# Minibinder design against Cas6/Csy4

The target was the type I-F CRISPR-associated endoribonuclease Cas6/Csy4 from Gammaproteobacteria.

Target sequence: MIMDSYFEIRAIPDPELLQSAIVANLMQKIHGLLPAYQGRVGLSFPGYGQARTLGGIVRLHGCAPDLERLNFEVRNNPDVRSYGLISDVSSVPGSVKGYAKFQRLHAKGNSHLRRLQQRHRARGTWTKELEESISKKYTLKVSCPHVVLKSASTGQSRFLLFIERCGSDSSADGEFNAYGLSKTATVPLF

Starting binder: MELVIYSDGELELFPDGDPDNADRYDSLSELLDFEGPNFFENIYNNYDIEVIEESSEFIVLRLTRR

The two are predicted to dock like this:
Amino acid sequence: MIMDSYFEIRAIPDPELLQSAIVANLMQKIHGLLPAYQGRVGLSFPGYGQARTLGGIVRLHGCAPDLERLNFEVRNNPDVRSYGLISDVSSVPGSVKGYAKFQRLHAKGNSHLRRLQQRHRARGTWTKELEESISKKYTLKVSCPHVVLKSASTGQSRFLLFIERCGSDSSADGEFNAYGLSKTATVPLF
Amino acid sequence: MELVIYSDGELELFPDGDPDNADRYDSLSELLDFEGPNFFENIYNNYDIEVIEESSEFIVLRLTRR
């Protein structure tokens, strides 16, 4: 993967809006744009974990041609300009702090856990090791940052998107979803 | 990649077939919101689709990139 470039949108402080609400608005606008990039654009959050939030910076990662196009689209969105300071596209530094996957953390749901167990038992793949691994992954972390988003498909409902940062010693290729998150692909941390 | 479709409309997507690492969606609409509006078009165009499990409660599709 050629994710050698990035740009950032920094939330503009507002006395009446929480930083997390501003970041959610930015992510909502980015979400509408990302499908055109076919999973090639990922997000990171440089302030991740500050005050148990995502912080105030949304960083977009990809190749330079994609990001120059995306940067232009973002700058042409008046809502984004009202909420955020948009940087130019820059090269990723030669020295990075590491890599991470930013992925959706799903709240532990009894019906969903039962369905997962049911499928594994039907396959004969249910083990104690798997049970312990799944139990750990399905534990909702109270300190896990989240944003409140509006579902684009329903338009009316709001939902919580919990985002887990999973650190990695090395990069991994893959695709990012329409929110710029991935269970497989890493972004550099710097 | 595996896609599980439940009789009540919920879906689970396992990107690597990893049983521990699923994205869960309450509806087709939520899946398309996260995976993109062209998700199924992309699957039909670029993946081999195999039904590997089927019951009254769910169906499991194995999706293999061509």

All structures and binding outcomes described here were computed, not measured.

## The binder's strands and helices

The first variant combined E2→K, E10→A and V60→Y. Binder E2 and E10 had formed salt bridges with target R123 and R115 respectively, while V60 had only grazed target R123. The edits were predicted to be harmless but brought no gain, so the starting design remained the incumbent. Both bridges disappeared and Y60 stayed marginal, suggesting that neither bridge was essential.

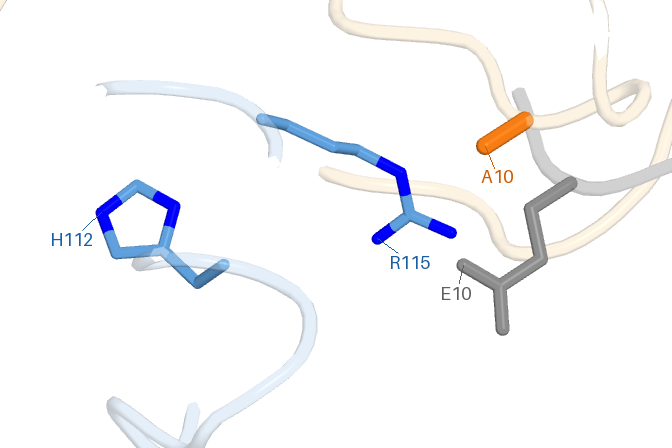
E10→A beside target H112 and R115, with the old side chain in gray, the new one in orange and target residues in blue. Each close-up shows one of several predicted models, with close polar atoms joined by dashes; the text goes by what most predictions agree on, which may be fewer bonds.

S29→N and N42→H changed the binder's helices. The S29 backbone had hydrogen-bonded to target S153, and N42 had lacked a steady partner. The predicted effect was positive, and this variant became the incumbent. N29 rested against target S153, while H42 lay against target E175 and hydrogen-bonded to it, as did binder Y47. Offering donors to that carboxylate probably helped, although neither edit was tested alone.

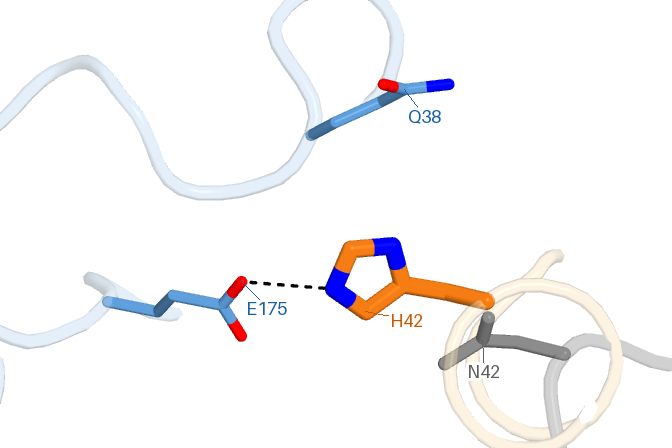
N42→H with target Q38 and E175.

Next came N29→T, F34→Q and E53→Y. N29 had touched target S153, E53 had formed a salt bridge with target R123, and F34 had nestled among target R104, F159, L161 and Y179. The modelled interaction got weaker, and the edits were dropped. T29 still met target S153, and Y53 leaned on target A122. Q34 kept a backbone hydrogen bond to target A178 but packed only against target Y179. A polar amide probably filled this largely hydrophobic pocket poorly, though the lost salt bridge may also have mattered.

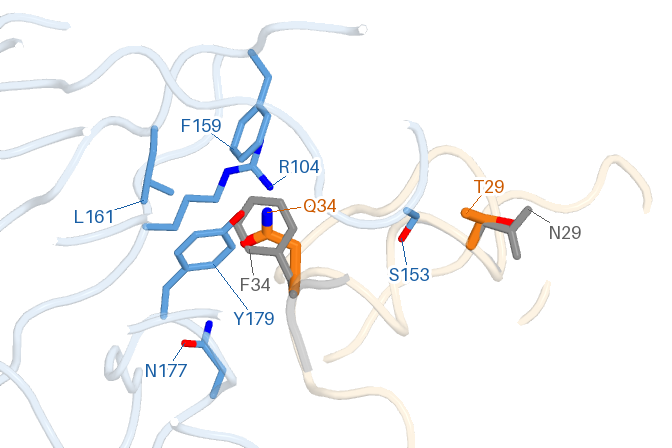
F34→Q and N29→T with target R104, S153, F159, L161 and Y179.

## Along the target's arginine-rich helix

Another variant carried Y6→W, F14→L and D20→P. Y6 had lain against target R115 and Q118 and hydrogen-bonded to target R119. F14 had touched that same R119, and D20 had touched target L116. The variant was predicted to bind much more weakly and was discarded. W6 kept the packing without the hydrogen bond, L14 still reached target R119, and P20 met target I134. Nearby, binder P15 lost its contact with target T184, and binder N21 its hydrogen bond to target K183, so the rigid proline may have distorted their loop.

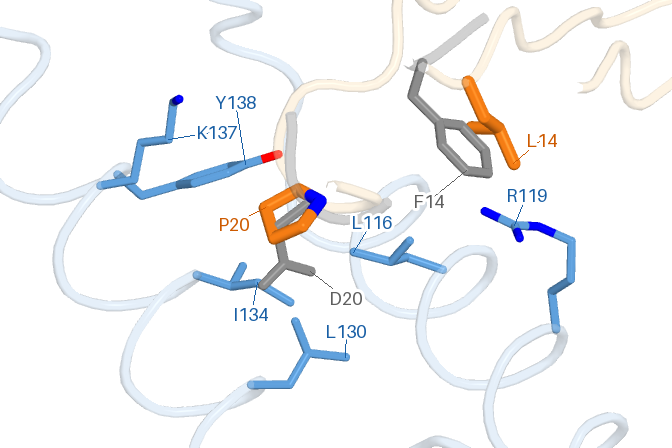
D20→P and F14→L with target L116, R119, L130 and I134.

D8→E, P19→E and D23→S were tried together. D8 had paired with target R115, and P19 had brushed target L116 and R119. D23 had made a hydrogen bond to target H106 and a salt bridge to target K183. The predicted effect was strongly negative, leaving the incumbent in place. The binder shifted: E8 paired with target R114, E19 with target R115 and R119, and S23 scarcely reached the aspartate's former partners. The new salt bridges apparently could not compensate for the displacement and the loosened hold at position 23.

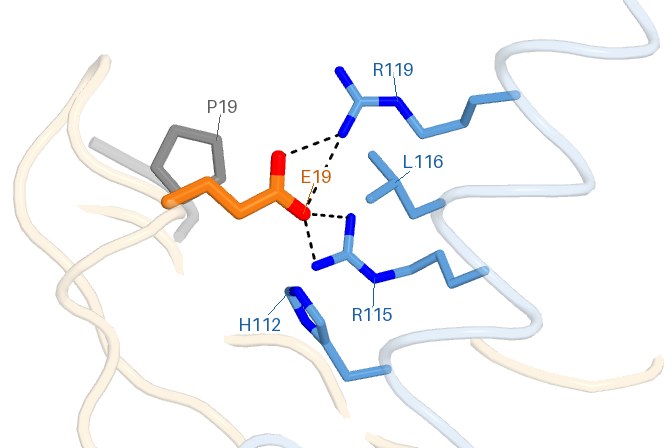
P19→E among target H112, R115, L116 and R119.

F14→M, on its own, replaced a ring that had rested on target R119. The modelled interaction was essentially unchanged, and the edit was not adopted. M14 made only glancing contact with that arginine, which suggested that the aromatic packing was dispensable.

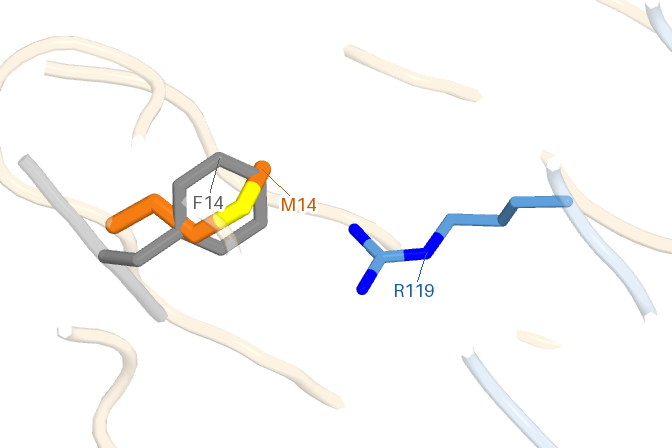
F14→M next to target R119.

F14→M was then combined with D18→S and F58→L. F14 had contacted target R119, D18 had had no steady partner, and F58 had covered target Q118, R119 and A122. This variant was predicted to bind more tightly, and all three edits were carried forward. The new side chains touched the target only lightly, but binder P19 settled against target R119 and H120, and the backbone of binder G17 hydrogen-bonded to target R123. Less bulk may have let that loop approach the helix. Since F14→M alone had been neutral, the gain probably required at least one of the other edits.

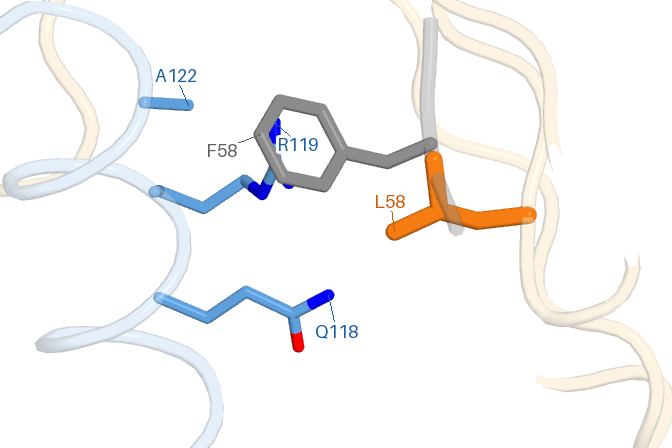
F58→L opposite target Q118, R119 and A122.

The following variant introduced P19→N, A22→Y and R65→H. P19 had sat against target R119, H120 and R123, A22 had skimmed target H106 and K183, and R65 had formed a salt bridge with target E175. The set was predicted to be very harmful and was rejected. N19 hydrogen-bonded to target R119 and H120, and Y22 to target H112, but H65 found no steady partner and binder G17 lost its bond to target R123. The added hydrogen bonds seemingly counted for less than the proline's fit, the arginine's charge, or both.

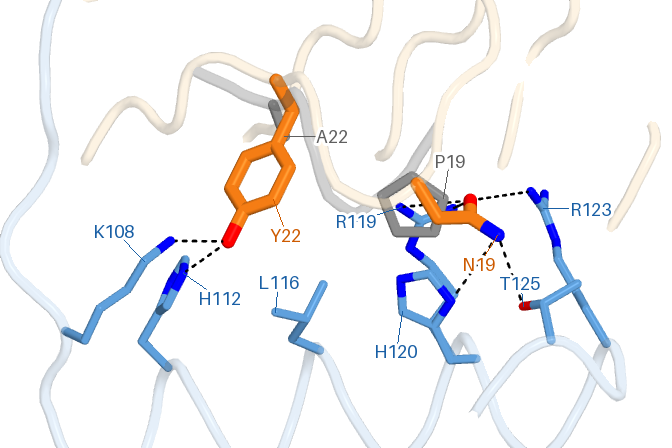
P19→N and A22→Y with target H112, R119, H120 and R123.

## The pocket at target Y179 and the contact at target R115

M14→Y, D33→F and F34→M came as a group. M14 had grazed target R123, D33 had hydrogen-bonded to target H31 and Y179, and F34 had filled the adjoining pocket. The modelled interaction got much weaker, and the incumbent stayed. The variant could not be placed reliably on the target, so there were no new contacts to interpret. Phenylalanine cannot reproduce aspartate's side-chain hydrogen bonds, and methionine lacks a flat ring; either difference could have contributed.

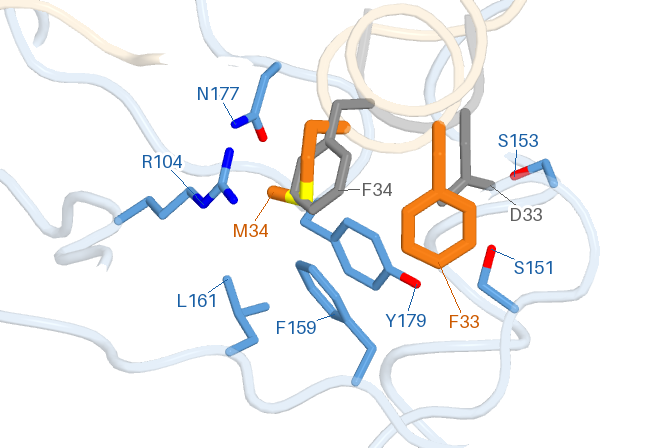
D33→F and F34→M with target R104, F159, L161 and Y179.

D8→N, R24→G and F34→Y altered three separate sites. D8 had paired with target R115, and F34 had occupied the pocket. R24 had lain against target H106 and H112 and bonded to the backbone of target A107. Predicted binding was far weaker, and nothing was kept. No dependable binding arrangement emerged. Plausible causes included the lost charge at position 8, a flexible glycine within a strand, and a hydroxyl pushed into hydrophobic surroundings.

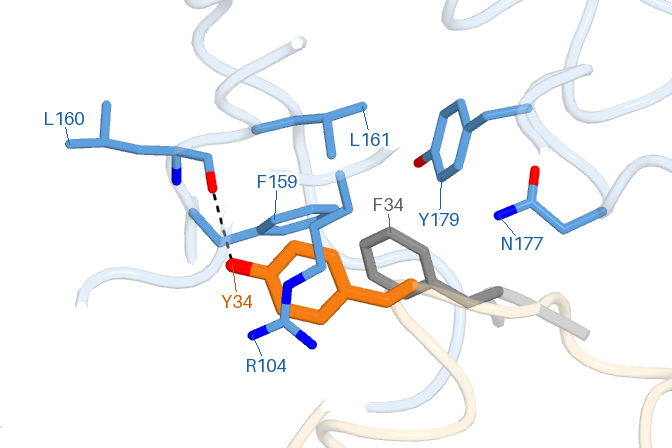
F34→Y among target R104, F159, L161 and Y179.

D8→H and F34→L again changed the partner of target R115 and the ring in the pocket. The pair had a strongly negative predicted effect and was set aside. The binder's position was again uncertain. Leucine is hydrophobic but smaller and branched, so it may have matched the pocket less well than a ring.

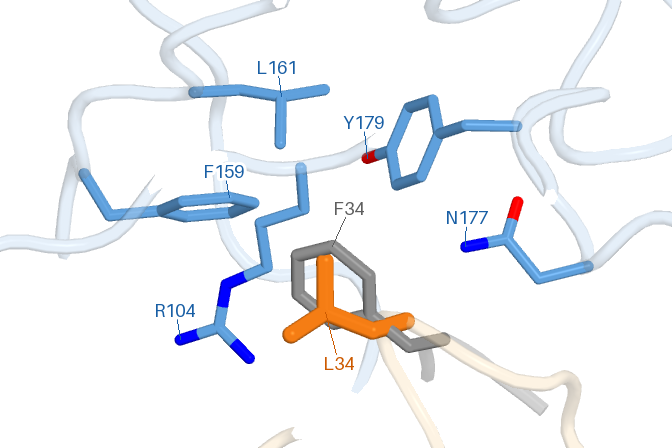
F34→L among target R104, F159, L161 and Y179.

D8→H was then made alone, replacing the aspartate that had bridged to target R115. It was predicted to be harmful and was not retained. H8 lay against the arginine and hydrogen-bonded to it, but a mostly neutral histidine probably could not replace the charge attraction. The loss was smaller than with the pair, implying that F34→L had added harm of its own.

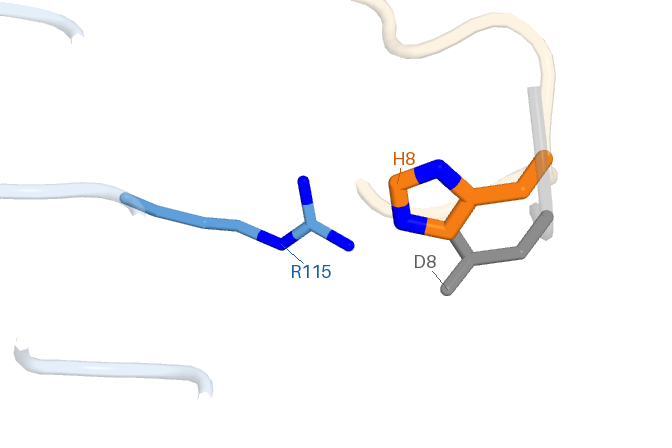
D8→H beside target R115.

## Charged positions in and around the interface

E54→K reversed the charge of a binder strand residue that had made no steady contact with the target. The edit was predicted to be helpful and joined the incumbent. K54 had no steady partner either, so the contacts did not explain the gain.

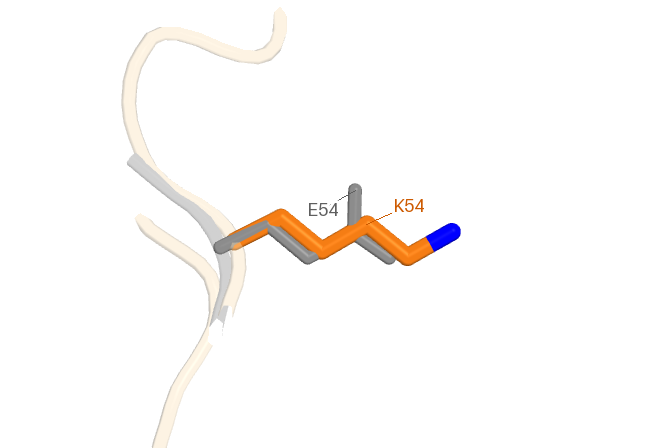
E54→K, with no target residue close enough to be drawn.

D8→E lengthened the acidic side chain paired with target R115 by one methylene. The variant was predicted to bind more weakly, so aspartate stayed. E8 preserved the salt bridge, but binder R24 lost its packing against target H106 and its bond to target A107, and binder D33 no longer packed against target Y179. Accommodating the longer side chain may have loosened the fit elsewhere.

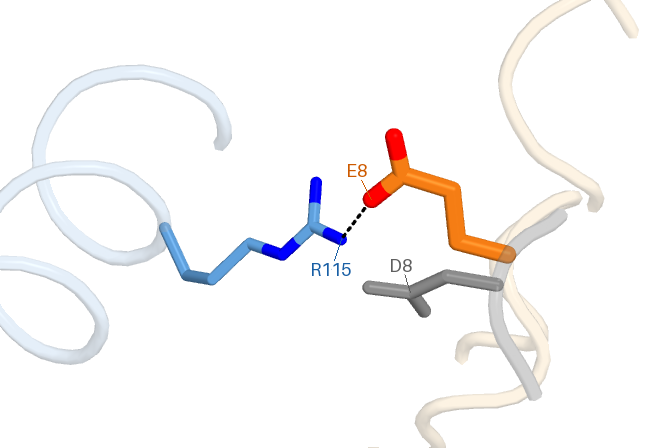
D8→E beside target R115.

A further variant combined Y6→D, E53→Q and E57→T. Y6 had rested on target R115, E53 had by now paired with target R119, and E57 had brushed target Q118. The predicted effect was neutral, and the incumbent was unchanged. Q53 hydrogen-bonded to the backbone of target A122, which T57 grazed. Binder D6, E10 and E12 all gained salt bridges to target R119, while binder P19 lost packing against target R119 and R123. These gains and losses may have cancelled.

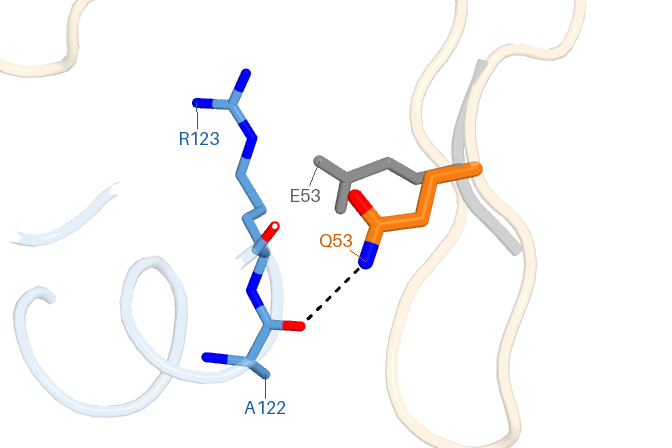
E53→Q near target A122 and R123, with the old binder laid onto the new pose.

M14→R, E35→F and P37→E were made together. M14 had leaned on target R119, E35 had just reached target N177, and P37 had sat against target P35. The modelled interaction became much weaker, and the edits were abandoned. Without a trustworthy model of the complex, the cause remained open. R14 may have been repelled by the target's arginines, or removing the proline may have reshaped the turn after the binder's first helix.

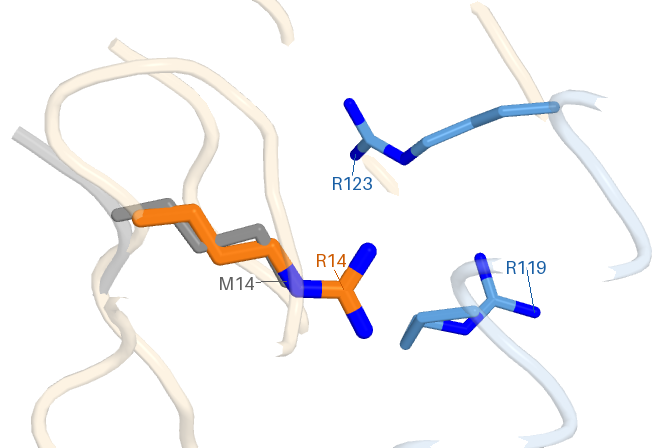
M14→R near target R119 and R123, with the variant laid onto the earlier design's pose.

D23→E was paired with E35→P. D23 had hydrogen-bonded to target H106 and lain against target K183, while E35 had only skirted target N177. The pair was predicted to be highly harmful and was not kept. The binder had no well-defined placement. Proline may have disrupted the helix carrying binder D33 and F34, or the longer acid may have fitted poorly at position 23.

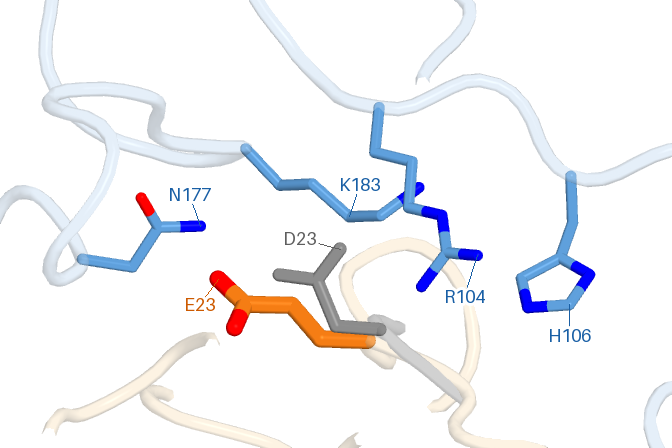
D23→E with target R104, H106, N177 and K183.

## The interface as a whole

The best design carried F14→M, D18→S, S29→N, N42→H, E54→K and F58→L, and was predicted to bind much more tightly than the starting binder.

Final binder: MELVIYSDGELELMPDGSPDNADRYDSLNELLDFEGPNFFEHIYNNYDIEVIEKSSELIVLRLTRR

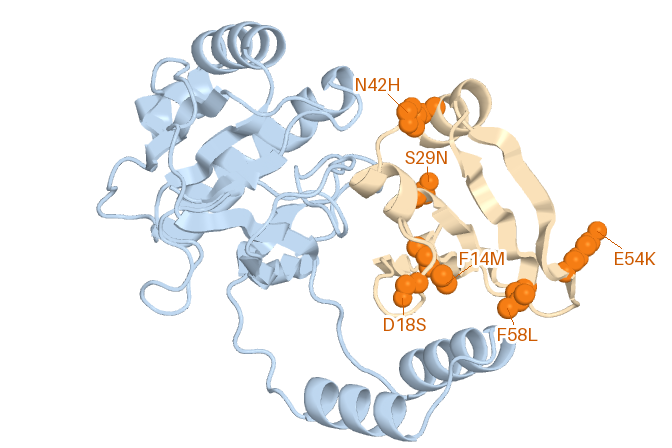
The final complex, with the target in pale blue, the binder in pale orange and side chains that differ from the start as orange spheres.

The predictions favored phenylalanine at binder position 34, in the pocket formed by target R104, F159, L161 and Y179. Every variant replacing it fared worse, although all carried other edits. The most direct evidence was for aspartate at position 8, facing target R115, where both histidine and the longer glutamate weakened predicted binding on their own.

With support only from combined edits, the predictions also favored a polar network: binder D33 with target H31 and Y179, binder D23 and R24 around target H106, and the donors H42 and R65 of the binder facing target E175. Along the target's arginine-rich helix, they favored proline at binder position 19, with moderately sized nonpolar side chains at 14 and 58. Binder positions 2, 10 and 57 appeared more forgiving.

The changes to avoid, by these predictions, were those that disturbed the pocket ring, D8 or the polar network, and, less certainly, new prolines at binder positions 20 and 35 or arginine at 14. Extra salt bridges and hydrogen bonds did not improve predicted binding when they came at the cost of those central contacts.